Side chain choices for a nanobody against a DUF4864 domain

How do you fit a nanobody to a surface where greasy side chains, charges of both signs and exposed backbone all sit close together? That is the problem posed by this mostly β-strand site on a DUF4864 domain-containing protein from Sphingomonadales. A binder has to cover nonpolar surface without leaving the nearby polar groups short of partners.

Target: MPGPNYHGNGSAIAVPGAPDISGLDDAQIDVMFDEAVARARPGEGKQAICVGLQGLADGAVKDAPERTIRRLAELLRLPAFPASQCRADATPFVTATKAEAILYTVRVESRDRKGVLTFWATAVFGNLGAHGMQFRLIRQAGRWVPEPTGLSVLS

Starting nanobody: QLQLVESGGGLVQAGGSMRLSCAASGFGFIYEIGWHRQAPGKQRELVAKIEYGKPSYDDSVKGRFTISRDNTKNTVYLQMNSLKVEDTAVYYCAATGLRIDESKTYWGQGTQVTVSS

The predicted pose of the binder on its target:
Amino acid sequence: MPGPNYHGNGSAIAVPGAPDISGLDDAQIDVMFDEAVARARPGEGKQAICVGLQGLADGAVKDAPERTIRRLAELLRLPAFPASQCRADATPFVTATKAEAILYTVRVESRDRKGVLTFWATAVFGNLGAHGMQFRLIRQAGRWVPEPTGLSVLS
Amino acid sequence: QLQLVESGGGLVQAGGSMRLSCAASGFGFIYEIGWHRQAPGKQRELVAKIEYGKPSYDDSVKGRFTISRDNTKNTVYLQMNSLKVEDTAVYYCAATGLRIDESKTYWGQGTQVTVSS
Repeated sequence: MPGPNYHGNGSAIAVPGAPDISGLDDAQIDVMFDEAVARARPGEGKQAICVGLQGLADGAVKDAPERTIRRLAELLRLPAFPASQCRADATPFVTATKAEAILYTVRVESRDRKGVLTFWATAVFGNLGAHGMQFRLIRQAGRWVPEPTGLSVLS
Repeated sequence: QLQLVESGGGLVQAGGSMRLSCAASGFGFIYEIGWHRQAPGKQRELVAKIEYGKPSYDDSVKGRFTISRDNTKNTVYLQMNSLKVEDTAVYYCAATGLRIDESKTYWGQGTQVTVSS
């Protein structure tokens, strides 16, 4: 049941088991994308959100799960699109409408021997405008908690 | 306008040192940036890169070359020490932003490095 702001394929669940989020539950995925939003909220003039997962092998940004896209659209009260419907070399925009956007991505980098994930959460919002931070995703008191590693990228 | 501008090339004696710079502008987020080189009659090859802050090097330059990045200036540097005649090549800066399109790597115009014996 896609929301009014979701413009991707609304049939069946999003491609489960994408290499970057294989085996993660919704709570883990939600925490990681909340950290991407925390890097930068949509500023004045942003008309849309683009949401993606960055892969390890080729660095390409693929679509985030349909559920995640809908959740962020509701959270931020903006139309949301899978990354494949956007461009993001510089200031992101929705390809079909040219609506200026902010792009949120997550990149799951590694798992240690205890299964602790390391991930990057990134917001891209303009020419020389992006903020990314690396986190470990740890289990604390029954909740998933992002722990900063101390690495970040600012442009 | 996405742009990469290299500087620092020139002539140097074997055993000497040289530092190349690459200034990037117009990119929203550069996740990978680095240096390739092309010697006469050879194919372009990767020399060094930084991906999400992690440097890596071709075996032929490891221990002699150091790549670094100044995120505040969106600039990457290649420090080349103990230069050899076989390091002679045109050195190109290359950068990849977040790629929704699989074919989008940007290249500078190149800077000549010539190592004389």

The structures and the effects of every edit are computed, not measured. Numbering is sequential along each chain and follows no antibody scheme. Edits are always in the binder, and each mutant is built on and compared with the baseline, the best design so far.

1. Taken alone, the R99G mutant is predicted to bind less tightly than the baseline. In CDR3, Arg99 hydrogen-bonds to the backbone of target Asp58 and pairs its own backbone with target Val61. Glycine cannot make the side-chain bond, which could explain the loss, although the mutant has no reliable pose to inspect.

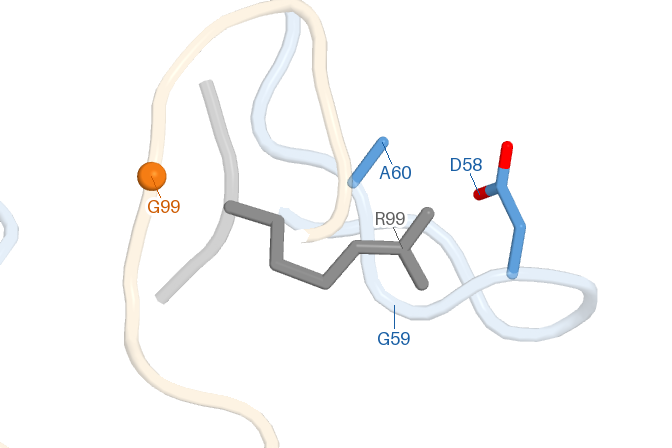
R99G laid onto the earlier pose, with the old side chain gray, the new residue orange, and target Asp58, Gly59 and Ala60 blue. These views use one predicted model apiece and draw its polar contacts as dashes; the text counts only contacts that most of the models share.

2. Relative to the baseline, F29L with Y31L is predicted to weaken the association greatly. In CDR1, Phe29 lies against target Thr122, Val124, Ala130 and Val153, while Tyr31 covers target Gly59. Flat rings plausibly suit these small residues better than leucines do, but the new pose is uncertain and this mutant cannot separate the edits.

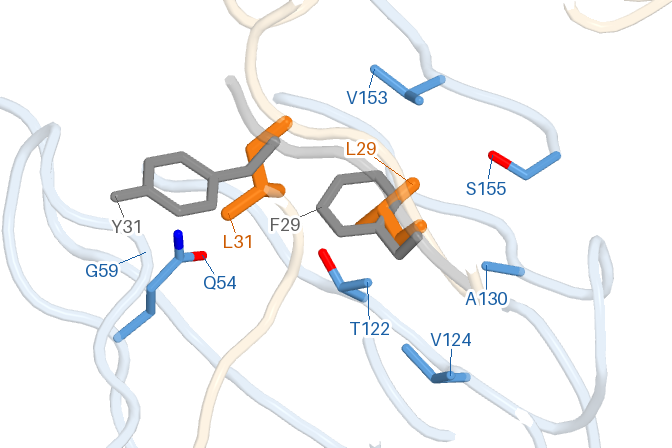
F29L and Y31L with target Gly59, Thr122, Val124, Ala130 and Val153.

3. In this binder, Y31L alone reduces predicted binding. No dependable pose emerges, but target Gly59 leaves backbone exposed, and leucine probably covers it less well than the tyrosine ring. The loss is smaller than the double mutant's, suggesting that F29L adds a cost there.

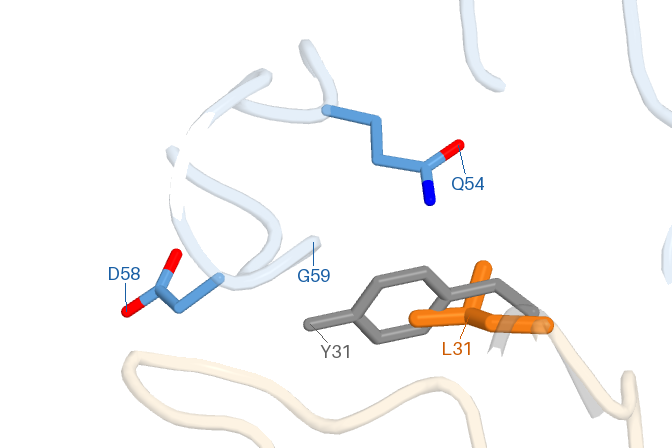
Y31L with target Gln54, Asp58 and Gly59.

4. Per the model, G53A with R99G probably enhances recognition, and the pair becomes the baseline. In CDR2, Gly53 has no consistent partner, whereas the Ala53 methyl reaches target Trp120 and Leu151. Gly99 gives up the bond to target Asp58 but keeps the backbone pairing with Val61, and binder Ile100 loses touch with target Cys86. Since R99G alone is unfavorable, the gain points to G53A, presumably through added nonpolar burial.

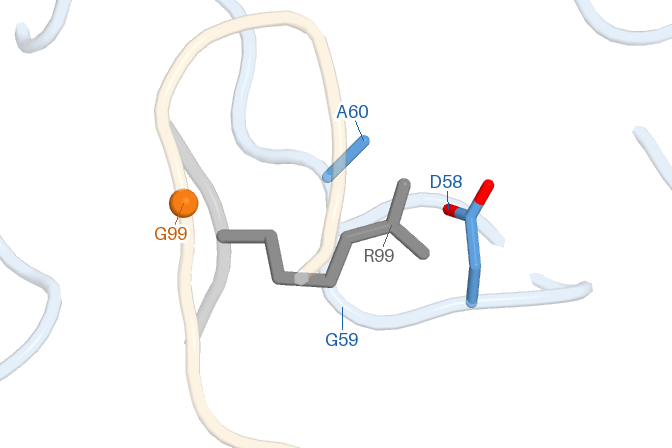
The R99G edit of this pair, with target Asp58, Gly59 and Ala60.

5. With G26L, the modelled interface is likely far worse than the baseline's. Gly26 in CDR1 only grazes target Ala90 and Leu128, and the mutant cannot be placed confidently, so contacts do not explain the drop. The loop may need glycine's backbone freedom or lack room for leucine.

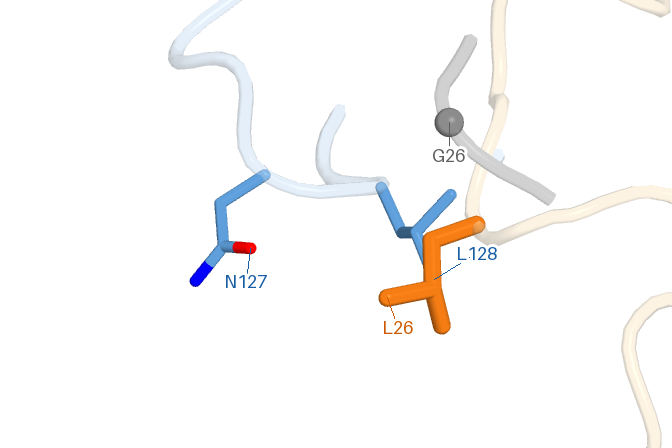
G26L laid onto the earlier pose, beside target Asn127 and Leu128.

6. L98F with I100M, compared with the baseline, is predicted to reduce affinity sharply. In CDR3, Leu98 rests on target Gln54 and Val61, and Ile100 on target Val61, Ala83 and Ser84. A bulky ring and a flexible chain may fit less snugly than these branched residues. The pose is unresolved, and neither edit can be singled out.

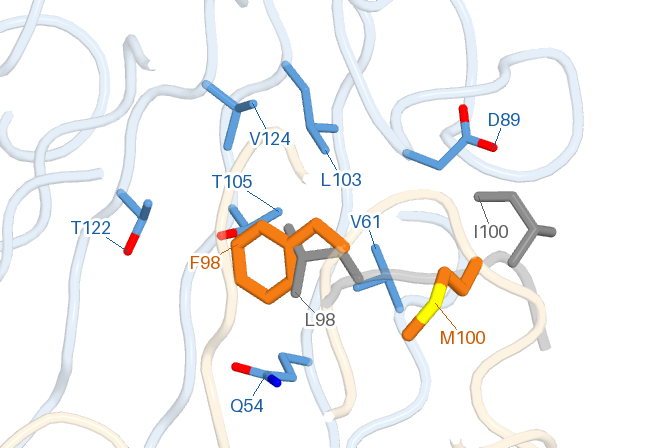
L98F and I100M with target Gln54, Val61, Asp89, Leu103 and Thr105.

7. The mutant combining F29L and I100L is expected to bind far less tightly than the baseline. Both edits keep a hydrophobic residue but change its shape, one facing the target patch around Val124 and the other facing target Val61, Ala83 and Ser84. No trustworthy pose remains, so greasiness alone appears insufficient at one or both positions.

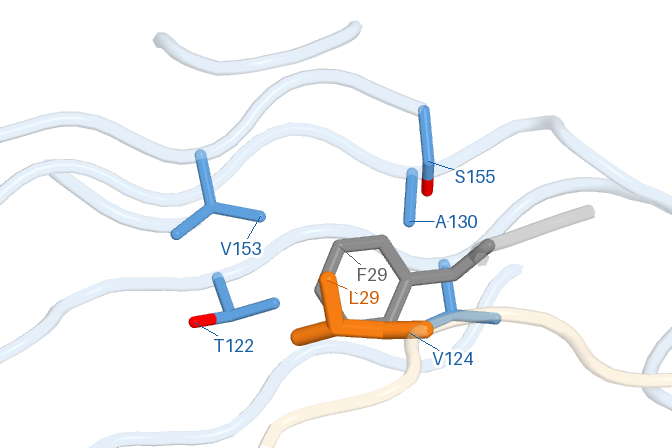
The F29L edit of this pair, with target Thr122, Val124, Ala130 and Val153.

8. Relative to the baseline, F27L with I100H weakens the computed association. Phe27 in CDR1 only brushes target Leu128 here, while Ile100 has mostly nonpolar partners that might suit a polar histidine poorly. That is only a guess, because the edits come together and the mutant's placement is unclear.

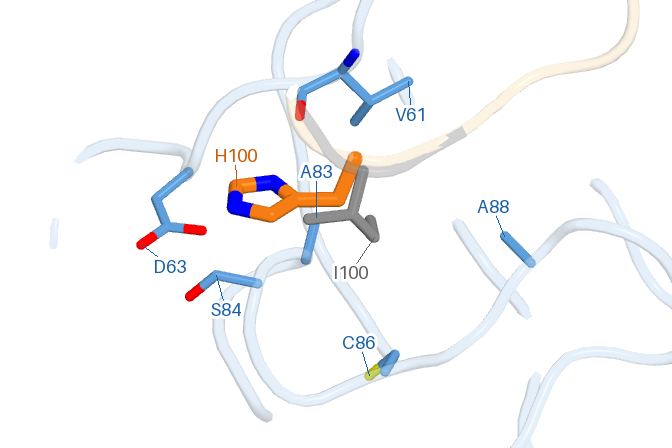
The I100H edit of this pair, with target Val61, Ala83, Ser84 and Ala88.

9. In this binder, S103N is expected to reduce binding. Ser103 in CDR3 sits against target Gly59, while asparagine finds no lasting contact. Binder Tyr31 gains target Gln54, but binder Ala53 comes away from target Trp120 and Leu151. The larger side chain may shift how the whole nanobody sits.

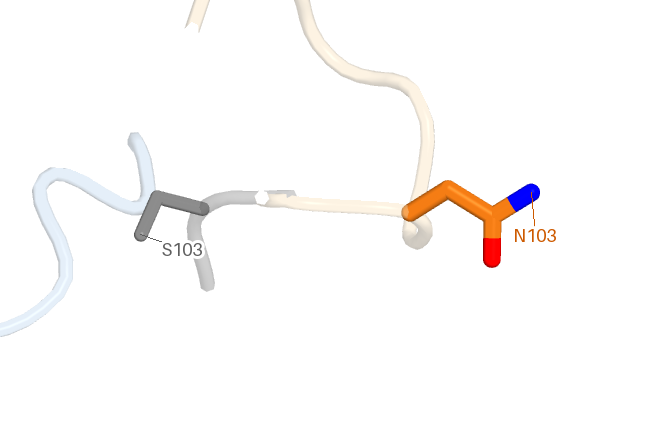
S103N with the old binder laid onto the new pose and no target residue near enough to draw.

10. Per the model, F29I probably impairs recognition severely. The Phe29 ring spans target Thr122, Val124, Ala130 and Val153, and with isoleucine the complex has no well-defined arrangement. This single edit isolates the position and agrees with both F29L mutants: the patch seems to need the reach and flat face of a ring.

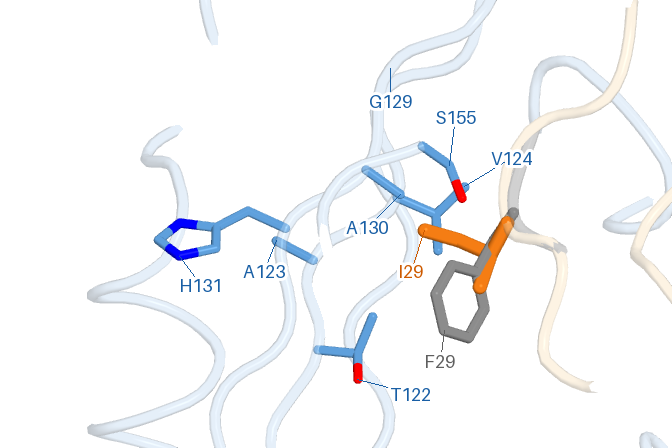
F29I laid onto the earlier pose, with target Thr122, Val124 and Ala130.

11. For Y52K, the computed interface is likely much poorer than the baseline's. Tyr52 in CDR2 hydrogen-bonds to target Gln54 and nestles among Gln54, Arg107, Trp120 and Val153. The mutant has no reliable pose, but lysine removes the ring and could bring positive charge close to target Arg107, both plausible costs.

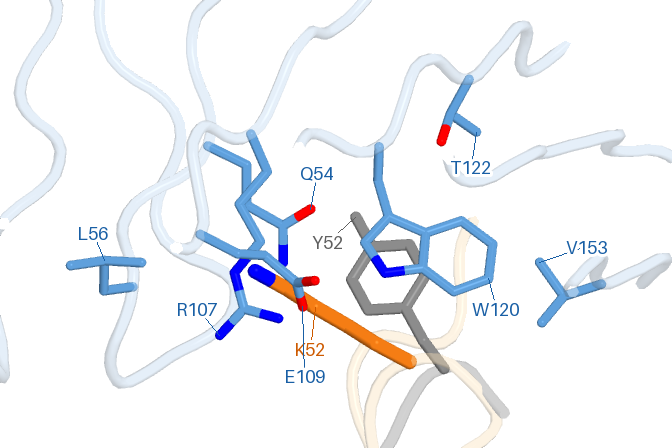
Y52K laid onto the earlier pose, with target Gln54, Arg107, Trp120 and Val153.

12. D101G, compared with the baseline, is predicted to enhance affinity and is carried forward. Aspartate and glycine at this CDR3 position make the same backbone hydrogen bond with target Val61, so the contacts leave the gain unexplained. Glycine might ease the loop's conformation or avoid the cost of stripping water from a carboxylate.

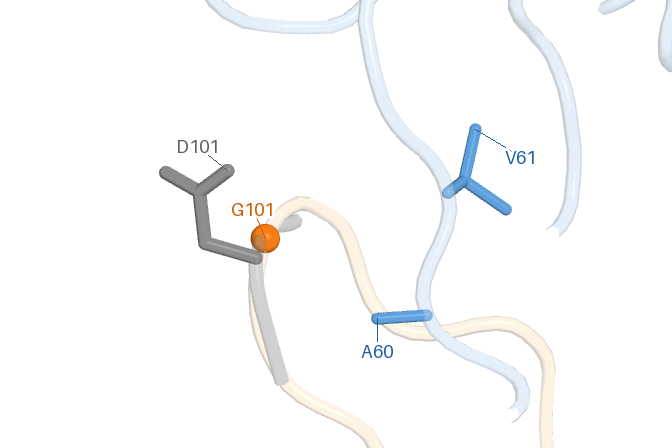
D101G with target Ala60 and Val61.

13. Taken alone, E51D may well tighten predicted binding, and it joins the baseline. This CDR2 residue forms a salt bridge with target Arg107 both before and after. Asp51 also lies near the like charge of target Glu109, so the contacts offer no obvious reason for a gain. Perhaps the shorter side chain gives up less freedom in forming the bridge.

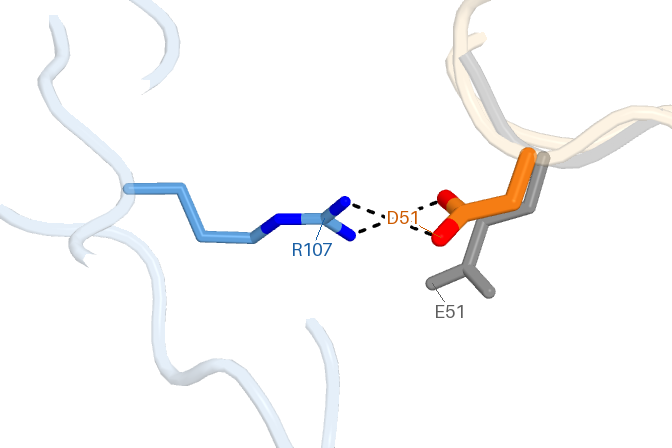
E51D with target Arg107.

14. Relative to the baseline, Y52W greatly weakens the modelled association. Tryptophan still lies against target Gln54, Arg107 and Trp120, but loses the hydrogen bond to Gln54 and the contact with Val153. Binder Asp51 is no longer close to target Glu109, which evidently does not compensate. Together with Y52K, this suggests that the site prefers tyrosine's particular size and hydroxyl.

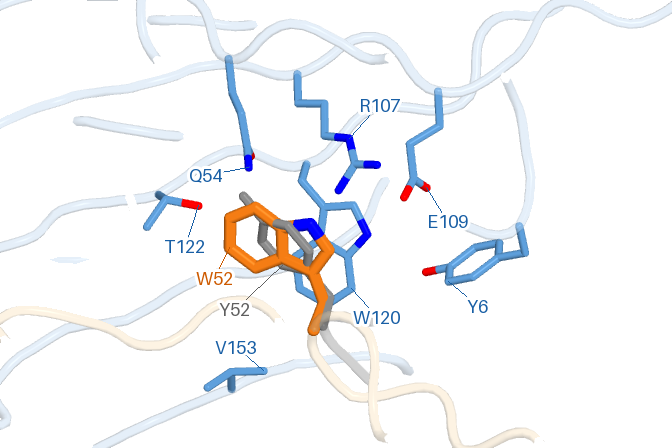
Y52W with target Gln54, Arg107, Glu109, Trp120 and Val153.

15. In this binder, S103D strongly reduces predicted binding. Aspartate still touches target Gly59, while binder Ile100 gains target Arg87 and framework Asn74 loses target Leu128. Repulsion from target Asp58 might contribute. Neutral asparagine also fares worse than serine, however, so size may be the shared problem, with charge an added penalty.

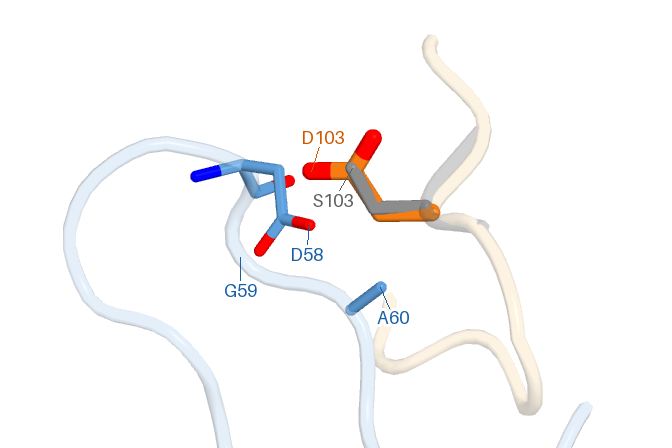
S103D with target Asp58, Gly59 and Ala60.

16. Per the model, D51I with G99V probably impairs recognition badly. Ile51 scarcely reaches target Arg107 and cannot form the salt bridge, while Val99 keeps the backbone bond to target Val61. New contacts from binder Ile100 to target Cys86 and Arg87, and from binder Ser103 to target Asp58, do not rescue it. The lost bridge is the natural suspect, although neither edit is tested alone.

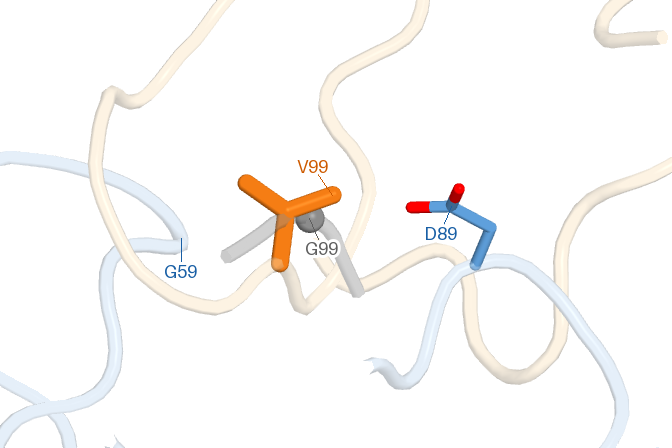
The G99V edit of this pair, with target Gly59 and Asp89.

17. With F27K, the predicted interface is likely about as good as the baseline's, and the edit is not kept. Phe27 makes a backbone hydrogen bond with target Leu128, whereas Lys27 leans on target Ala90 and Asn127. Binder Gly28 switches its backbone bond from target Asp89 to Asn127, and binder Phe29 and Asn74 lose target Thr122 and Leu128, respectively. The gains and losses appear to cancel.

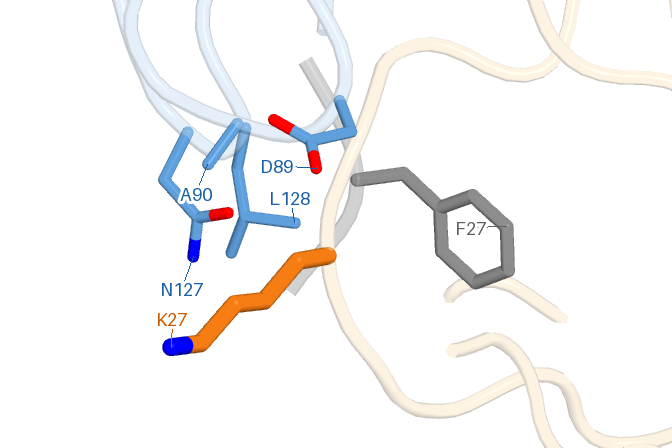
F27K with target Asp89, Ala90, Asn127 and Leu128.

The best design overall is mutant 13, which carries E51D, G53A, R99G and D101G. Its interface is modelled with confidence, and it is predicted to bind far better than the starting nanobody.

Final sequence: QLQLVESGGGLVQAGGSMRLSCAASGFGFIYEIGWHRQAPGKQRELVAKIDYAKPSYDDSVKGRFTISRDNTKNTVYLQMNSLKVEDTAVYYCAATGLGIGESKTYWGQGTQVTVSS

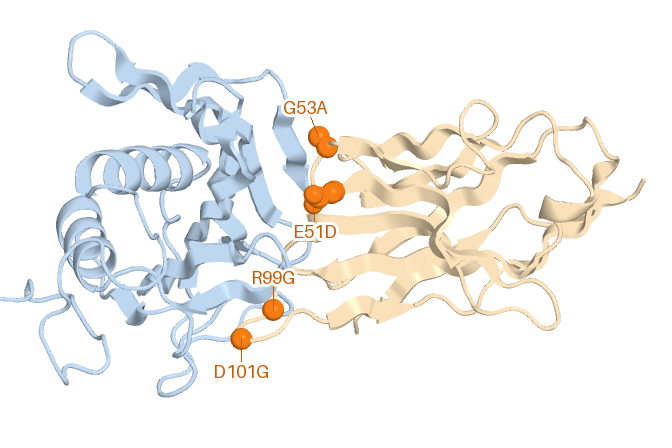
The whole final complex, with the target pale blue, the binder pale orange and side chains that differ from the start as orange spheres.

So what does this target want? The predictions favor three aromatic residues on the binder: Phe29 on the target patch around Val124, Tyr31 over target Gly59, and Tyr52 bonded to target Gln54. In CDR2, they also favor a short acid at 51 facing target Arg107, and alanine over glycine at 53 against target Trp120 and Leu151. In CDR3, the preferred arrangement pairs the backbones of Gly99 and Gly101 with target Val61, though Gly99 shows no benefit of its own. Branched Leu98 and Ile100 supply packing there, with support only from combined edits.

The predictions argue against aliphatic replacements at binder positions 29 and 31, lysine or tryptophan at 52, enlarging Gly26 or Ser103, and probably removing the acid at 51. Position 27 looks more forgiving, at least toward lysine.